Substitutions in a nanobody directed at SdhE

The target is the FAD assembly factor SdhE from Reinekea.

Target sequence: MLELDVILLPFTEKRYRDLSPEDQRDYHALINCEDQDLFNWFMEKAVCPDPSIRRMVNLVLEHARQG

Starting nanobody, numbered sequentially rather than by an antibody scheme: QVQLQESGGGLVQAGGSLRLSCAASGSFSKMLISGWYRQAPGKQRELLASIDSDGRTNYADSVKDRFTISRDNAKNTVYLQINSLKPEDTAVYYCNSLAQLDGGRLRAYWGQGTQVTVSS

Backbone model:
């Protein structure tokens, strides 16, 4: 099982504070999504239909890949 | 589940001060980042201040000289001291926390808000 906190926690601790207020609200929406949806989006098995949440998924993935 | 409850709002004259509190309760292991927002009628909710688990703070330029965020980890409570209040500070003030739950999962929570009204 994918541990979502392994992907989300580094972003939350290191990158979140630098987001605009709008992006912070979108991040709140992302982390409250259902675990199965988050898993599918982070594993790139599905694309989130909501553009603002999809953008946050991509920011989290970019952060994870830069580490 | 986590619940956030704001308190400390009310009616105050311009130049006055209030201390807002946001108490967290429920099942969680750690509050990672907490923030205070406000929303005036007809406007979008705006971030005022945030504090992370290391105690680092950030402030919006509009409030940086008048507002102070702090936290008391023993009480799981975040405070916003709001000084030199102006009529344009009138809004509903909301706290928000990004918490790590007992199972390790991250969640974001909002309080129901507390009204601050500043008379001239």
């Amino acid at each position: 099982m994918l541990e979502l906190d392994v992907i989300l926690l580094p972003f939350t601790e290191k990158r979140y504070r630098d987001l605009s207020p709008e992006d912070q609200r979108d991040y709140h929406a992302l982390i409250n999504c259902e675990d199965q949806d988050l898993f599918n989006w982070f594993m790139e098995k599905a694309v989130c239909p909501d553009p603002s949440i999809r953008r946050m998924v991509n920011l989290v993935l970019e952060h994870a890949r830069q580490g | 589940q986590v619940q956030l409850q704001e308190s400390g709002g009310g009616l105050v004259q311009a130049g006055g001060s209030l201390r807002l509190s946001c108490a967290a309760s429920g099942s969680f292991s750690k509050m990672l980042i907490s923030g205070w927002y406000r929303q005036a009628p007809g406007k979008q909710r705006e971030l005022l201040a945030s504090i992370d688990s290391d105690g680092r703070t950030n402030y919006a330029d509009s409030v940086k000289d008048r507002f102070t965020i702090s936290r008391d980890n023993a009480k799981n409570t975040v405070y916003l001291q709001i000084n030199s209040l102006k009529p344009e500070d009138t809004a509903v003030y909301y706290c928000n926390s990004l918490a790590q739950l007992d199972g390790g999962r991250l969640r974001a929570y909002w309080g129901q808000g507390t009204q601050v009204t500043v008379s001239s």

Nothing here has been measured: all structures and all effects on binding are computed predictions.

Trial 1. G104S, R105N and L106Y, made together in CDR3, sharply reduce predicted binding relative to the starting design, which serves as the reference. Originally, binder R105 forms a salt bridge with target D35, L106 rests against target L8, L9 and T12, and G104 only grazes target D5. The variant has no reliable binding geometry. Losing a charge pair and crowding a nonpolar patch are both plausible causes, but they cannot be separated.

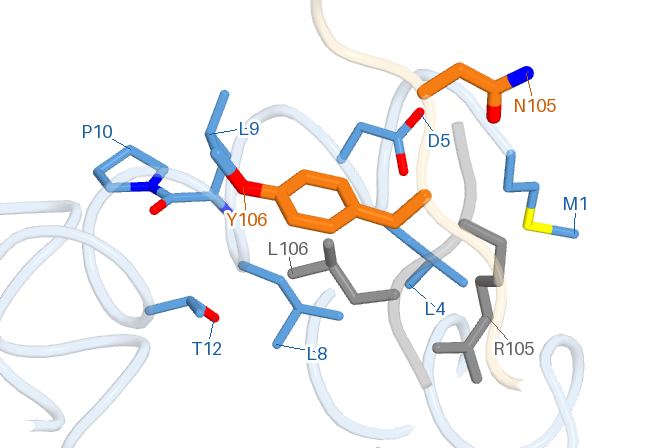
L106Y and R105N near target L4, D5, L8, L9 and T12, with old side chains gray, new ones orange and target residues blue. The close-ups each come from a single predicted structure, whose polar contacts are dashed; the text goes by what most predictions agree on, which may be fewer bonds.

Trial 2. With D52L in CDR2, predicted affinity falls. The aspartate scarcely reaches target R17, whereas the leucine lies against it, and binder L32 loses contact with target L9. The new packing may not repay that loss and the removal of a negative charge near an arginine.

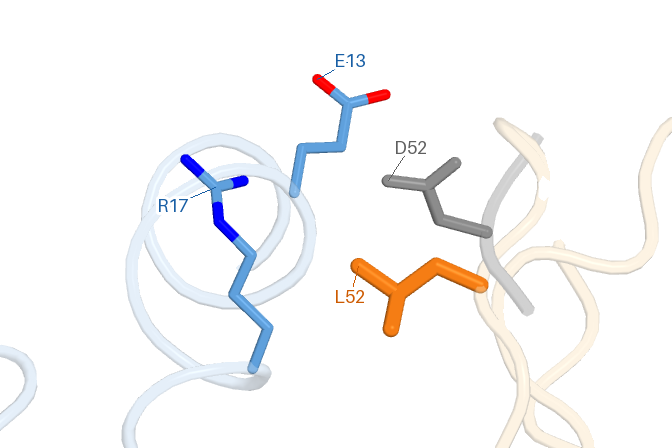
D52L beside target E13 and R17.

Trial 3. L32E in CDR1, with R105Y and R107V in CDR3, gives a large predicted loss. The model cannot place this variant with confidence. A carboxylate replaces the leucine that touched target L9 and T12, and both arginines that paired with target D35 are gone. Either change could be costly.

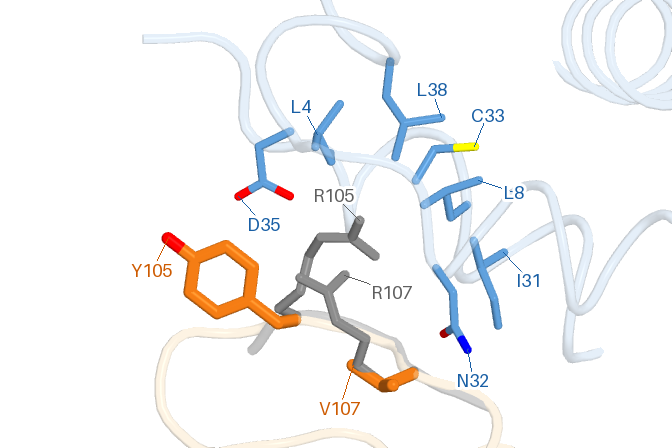
R105Y and R107V, overlaid on the reference pose, near target L4, I31, C33 and D35.

Trial 4. L98F in CDR3 leaves predicted binding essentially unchanged. The leucine contacts target Y16, Y27, H28 and I31; the larger phenylalanine keeps I31 but otherwise meets L8 and T12. The nanobody shifts, gaining packing through its I33 and L47 while its N96 and R105 each lose a hydrogen bond. These changes appear to cancel, and the leucine stays.

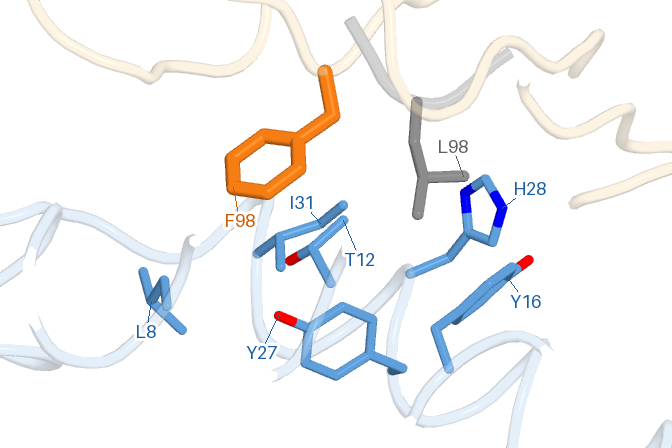
L98F among target L8, T12, Y16, Y27, H28 and I31.

Trial 5. Predicted affinity falls with N96T in CDR3. The asparagine hydrogen-bonds to target H28, while the shorter, branched threonine only packs against it. Poorer polar reach may be responsible, although the same bond disappeared in trial 4 without a net penalty.

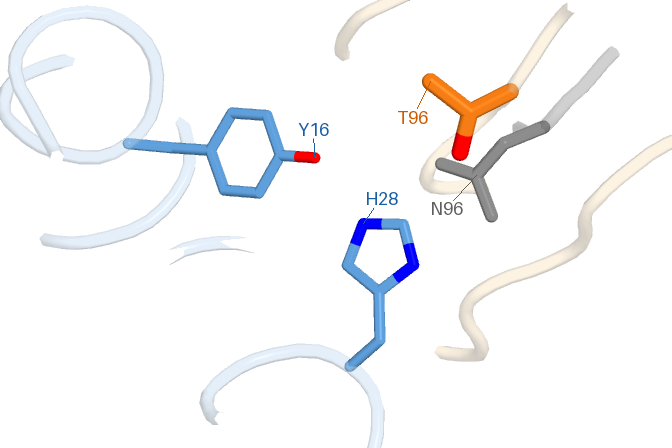
N96T near target Y16 and H28.

Trial 6. D52L and N58F in CDR2, with G104R in CDR3, improve predicted binding, and the variant becomes the reference. Binder L52 again lies against target R17, F58 finds no consistent partner, and R104 only brushes target L2 and D5. Elsewhere, binder Q100 and the backbone of L106 gain hydrogen bonds to target D5, while N96 loses its bond to target H28. Since D52L alone was unfavorable, the gain presumably depends on one or both of its companions.

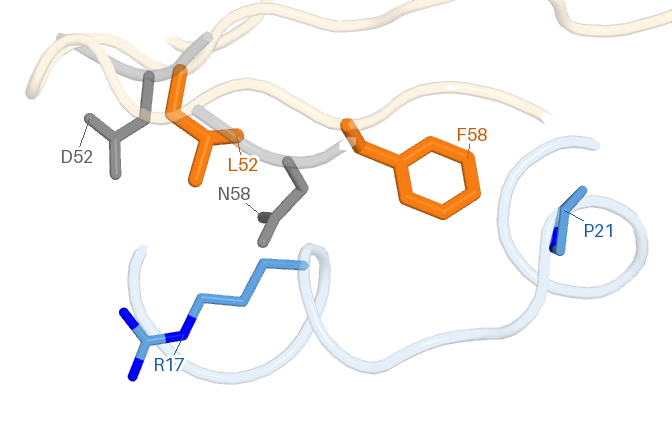
D52L and N58F near target R17 and P21.

Trial 7. L32M, R56Y and R104N, one in each CDR, reduce predicted binding. The methionine adds target L9 to the leucine's contacts with T12 and E13. The tyrosine removes a positive charge beside target R17 and hydrogen-bonds to its backbone. Against these apparent benefits, the asparagine removes a positive charge near target D5, binder Q100 loses its bond to D5, and binder R105 lets go of target L4 and I31. A loosened CDR3 may outweigh the additions.

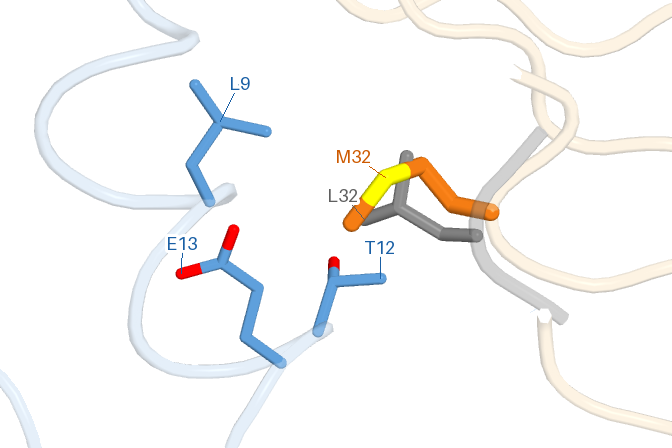
L32M beside target L9, T12 and E13.

Trial 8. Predicted affinity rises with I33L in CDR1, which is carried forward. The isoleucine touches only target Y16, whereas the leucine reaches T12, Y16, Y27 and H28. Branching farther from the backbone probably lets it fit this largely aromatic surface better. The nanobody also shifts: its S50 gains a hydrogen bond to target Y16 and its D54 a salt bridge with target R17, while its L98 gives up target Y27 and H28.

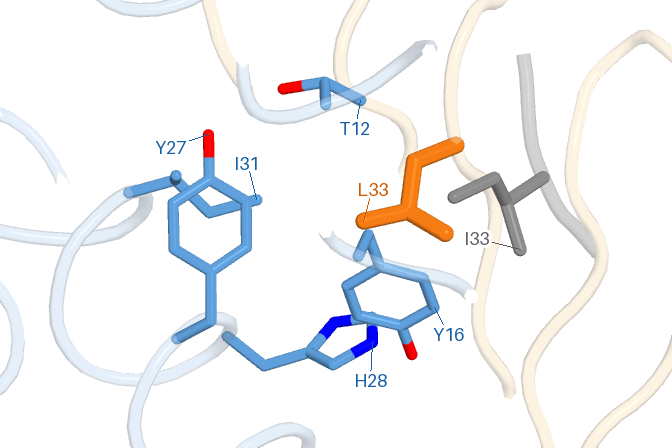
I33L among target T12, Y16, Y27, H28 and I31.

Trial 9. F58K in CDR2 brings a large predicted loss. In the current reference, the phenylalanine lies against target Y16, R17 and Q24; the lysine retains only Q24. Besides giving up packing, it places a positive charge near target R17 and binder R56, where repulsion is a likely cost.

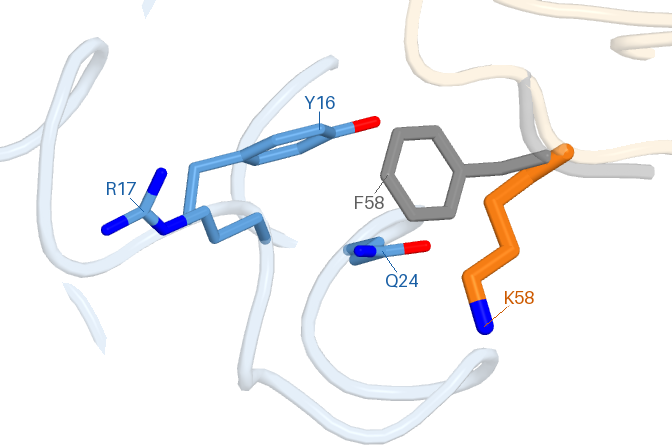
F58K near target Y16, R17 and Q24.

Trial 10. Combining L33M, L52M and L106M reduces predicted binding greatly. Much of the packing survives, although binder M33 loses target T12 and M52 adds target R17. Binder Y37 loses a hydrogen bond to target H28, and binder F58 leaves target Y16 and R17. Flexible methionines may hold the interface less firmly than leucines, but the contacts do not readily explain so large an effect.

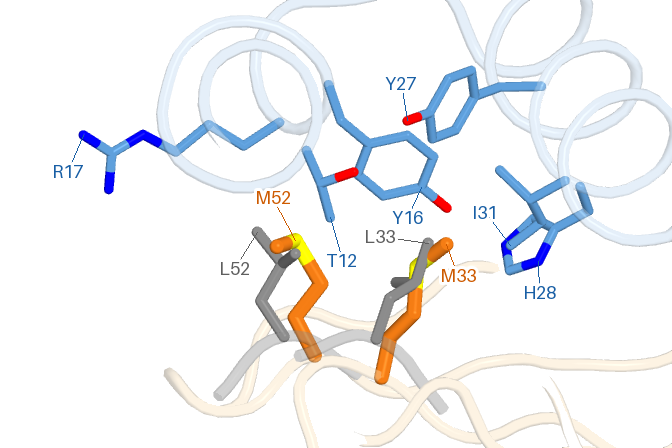
L33M and L52M near target T12, Y16, R17, Y27 and H28.

Trial 11. Predicted affinity falls steeply with L33F, R104S and R107Q. No dependable pose emerges. The phenylalanine may be too bulky for the site that binder L33 occupies, while the other substitutions remove two positive charges, including one paired with target D35. Their individual effects are unresolved.

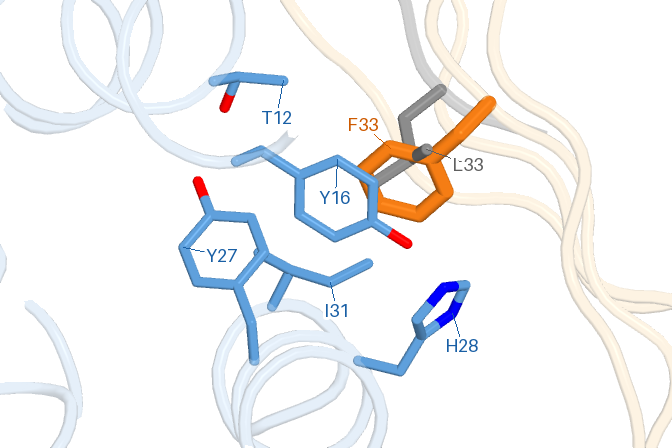
L33F among target T12, Y16, Y27, H28 and I31.

Trial 12. F58N, which restores the starting residue, makes no appreciable difference to predicted binding, and the reference stands. The asparagine trades the ring's packing for a contact with target P21 and a hydrogen bond to Q24. A ring is therefore dispensable here, which suggests that charge was the lysine's main liability in trial 9.

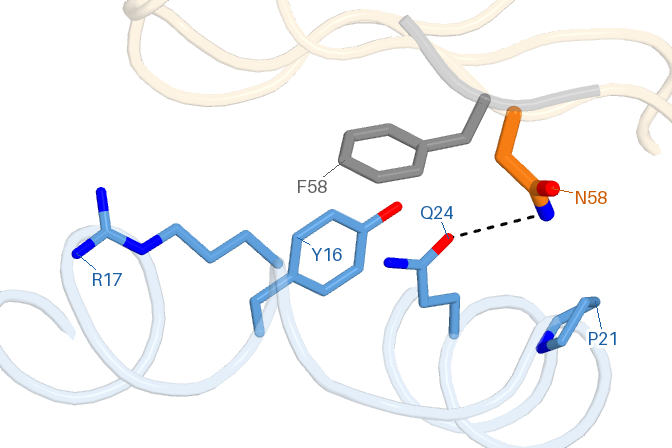
F58N near target Y16, R17, P21 and Q24.

Trial 13. S50T in CDR2, with R104P and L106H in CDR3, produces a large predicted loss. The variant's placement is uncertain, so any explanation is tentative. Threonine adds bulk where serine hydrogen-bonds to target Y16, proline constrains the loop, and histidine brings a polar ring to the patch formed by target L8 and L9.

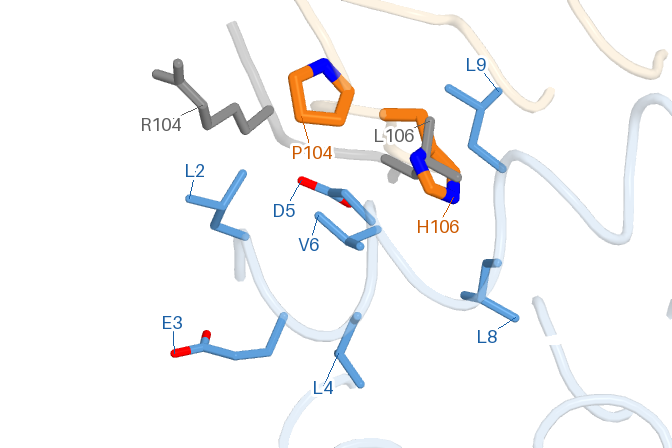
L106H and R104P near target L4, D5, L8 and L9.

Trial 14. Predicted binding holds level with F58Y, which is not retained. The tyrosine contacts target P21 and R25 in place of Y16, R17 and Q24. Binder Y37 switches its hydrogen bond from target H28 to N32, and binder S50 gains one to H28. Position 58 seems to accommodate several uncharged side chains through different contacts.

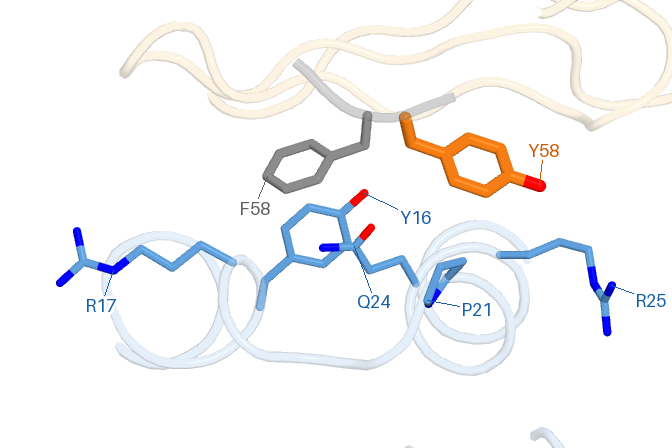
F58Y near target Y16, R17, P21, Q24 and R25.

Trial 15. L52I in CDR2 has no clear effect on predicted affinity. Both isomers rest against target Y16, so branching appears to matter less here than at binder position 33. The reference keeps its leucine.

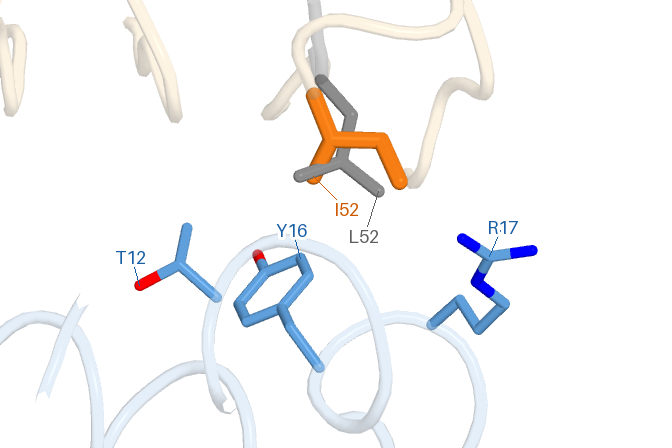
L52I near target T12, Y16 and R17.

Trial 16. With R56I in CDR2, predicted binding is about the same. The arginine packs against target R17 despite their like charges, while the isoleucine hardly reaches it. Relief of repulsion may offset the lost packing, and the substitution is not adopted.

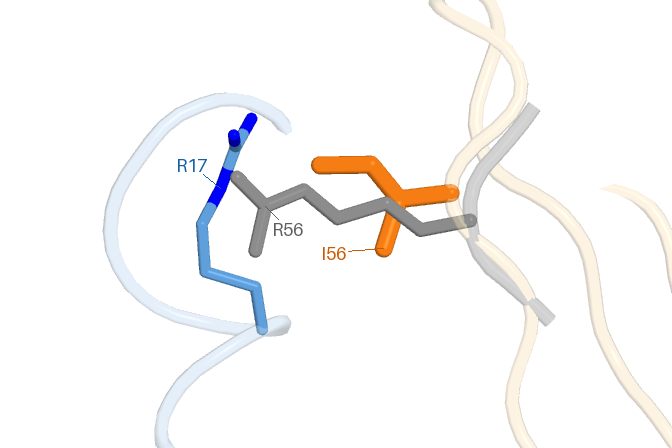
R56I beside target R17.

Trial 17. M31I in CDR1 yields a predicted gain and enters the reference. Neither side chain makes a lasting contact with the target. The one addition is elsewhere, between binder A108 and the target's own I31. An indirect effect on loop shape is possible, but the contacts do not establish a cause.

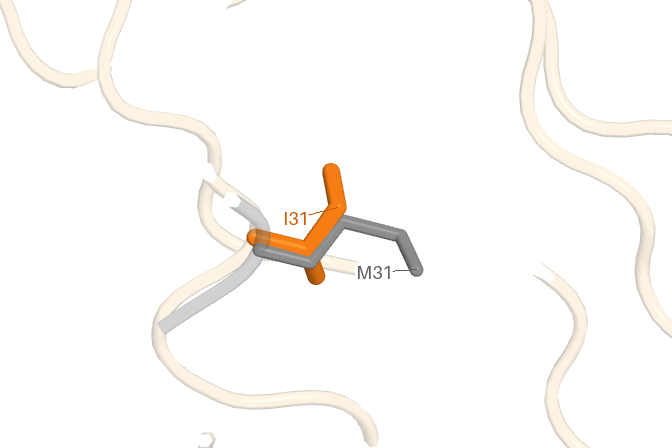
M31I, with no target residue close enough to be drawn.

Trial 18. D102R in CDR3 leaves predicted affinity where it was. Neither residue engages the target consistently, although binder R104 now forms a salt bridge with target D5. That extra charge pair brings no evident benefit, perhaps because water competes for it, and the aspartate remains.

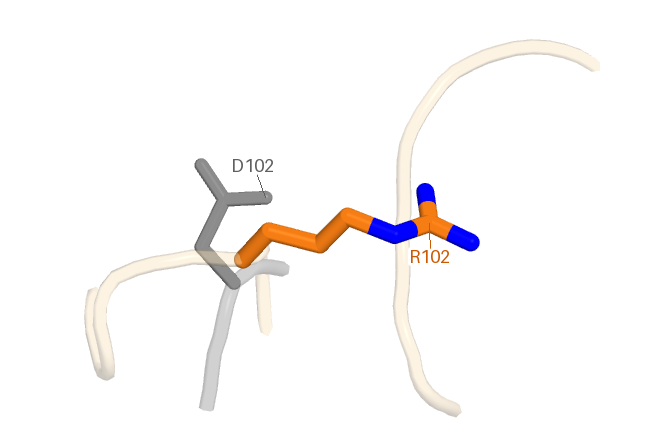
D102R, with no target residue close enough to be drawn.

Trial 19. Predicted binding is unchanged by K30R in CDR1, so the lysine is kept. Both side chains form a salt bridge with target E13, suggesting that either positive group serves.

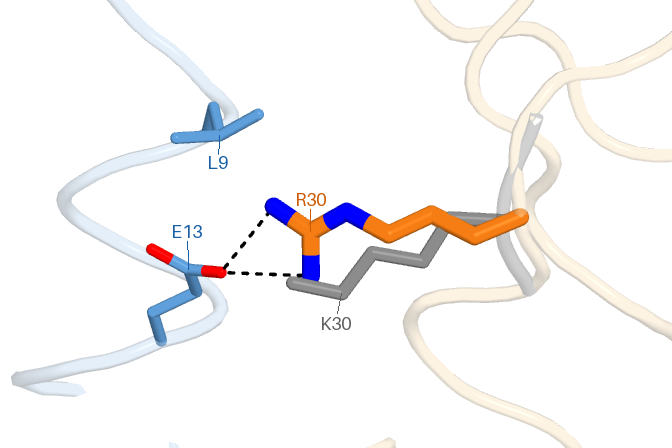
K30R near target L9 and E13.

The best design overall is the reference from trial 17, carrying M31I, I33L, D52L, N58F and G104R. Its predicted binding is greatly improved over the start, and its interface is modelled with confidence.

Final sequence: QVQLQESGGGLVQAGGSLRLSCAASGSFSKILLSGWYRQAPGKQRELLASILSDGRTFYADSVKDRFTISRDNAKNTVYLQINSLKPEDTAVYYCNSLAQLDGRRLRAYWGQGTQVTVSS

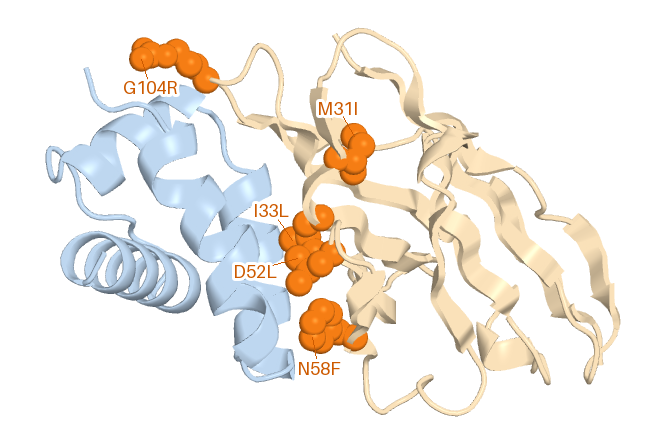
The whole final complex, with the target pale blue, the binder pale orange and side chains that differ from the start as orange spheres.

The predictions favor a binder that covers the target's helical face with medium-sized nonpolar side chains. Leucine at binder position 33 fits against target T12, Y16, Y27 and H28, supported by leucine or isoleucine at 52, leucine or phenylalanine at 98, and leucine at 106 over target L8 and L9. Isoleucine is preferred to methionine at binder position 31, apparently for indirect reasons.

Polar contacts surround this packing. Lysine or arginine at binder position 30 pairs with target E13, and binder D54 with target R17. Binder S50 hydrogen-bonds to target Y16, Y37 to target H28, and N96 and W110 to target N32. Position 58 accepts phenylalanine, tyrosine or asparagine.

The predictions disfavor lysine at binder position 58 and, in the starting background, threonine at 96 or D52L alone. They also argue against exchanging the interface leucines for methionines all at once. Every variant that removes an arginine from binder position 104, 105 or 107 loses predicted affinity, although always alongside other substitutions, so keeping these arginines is the cautious choice.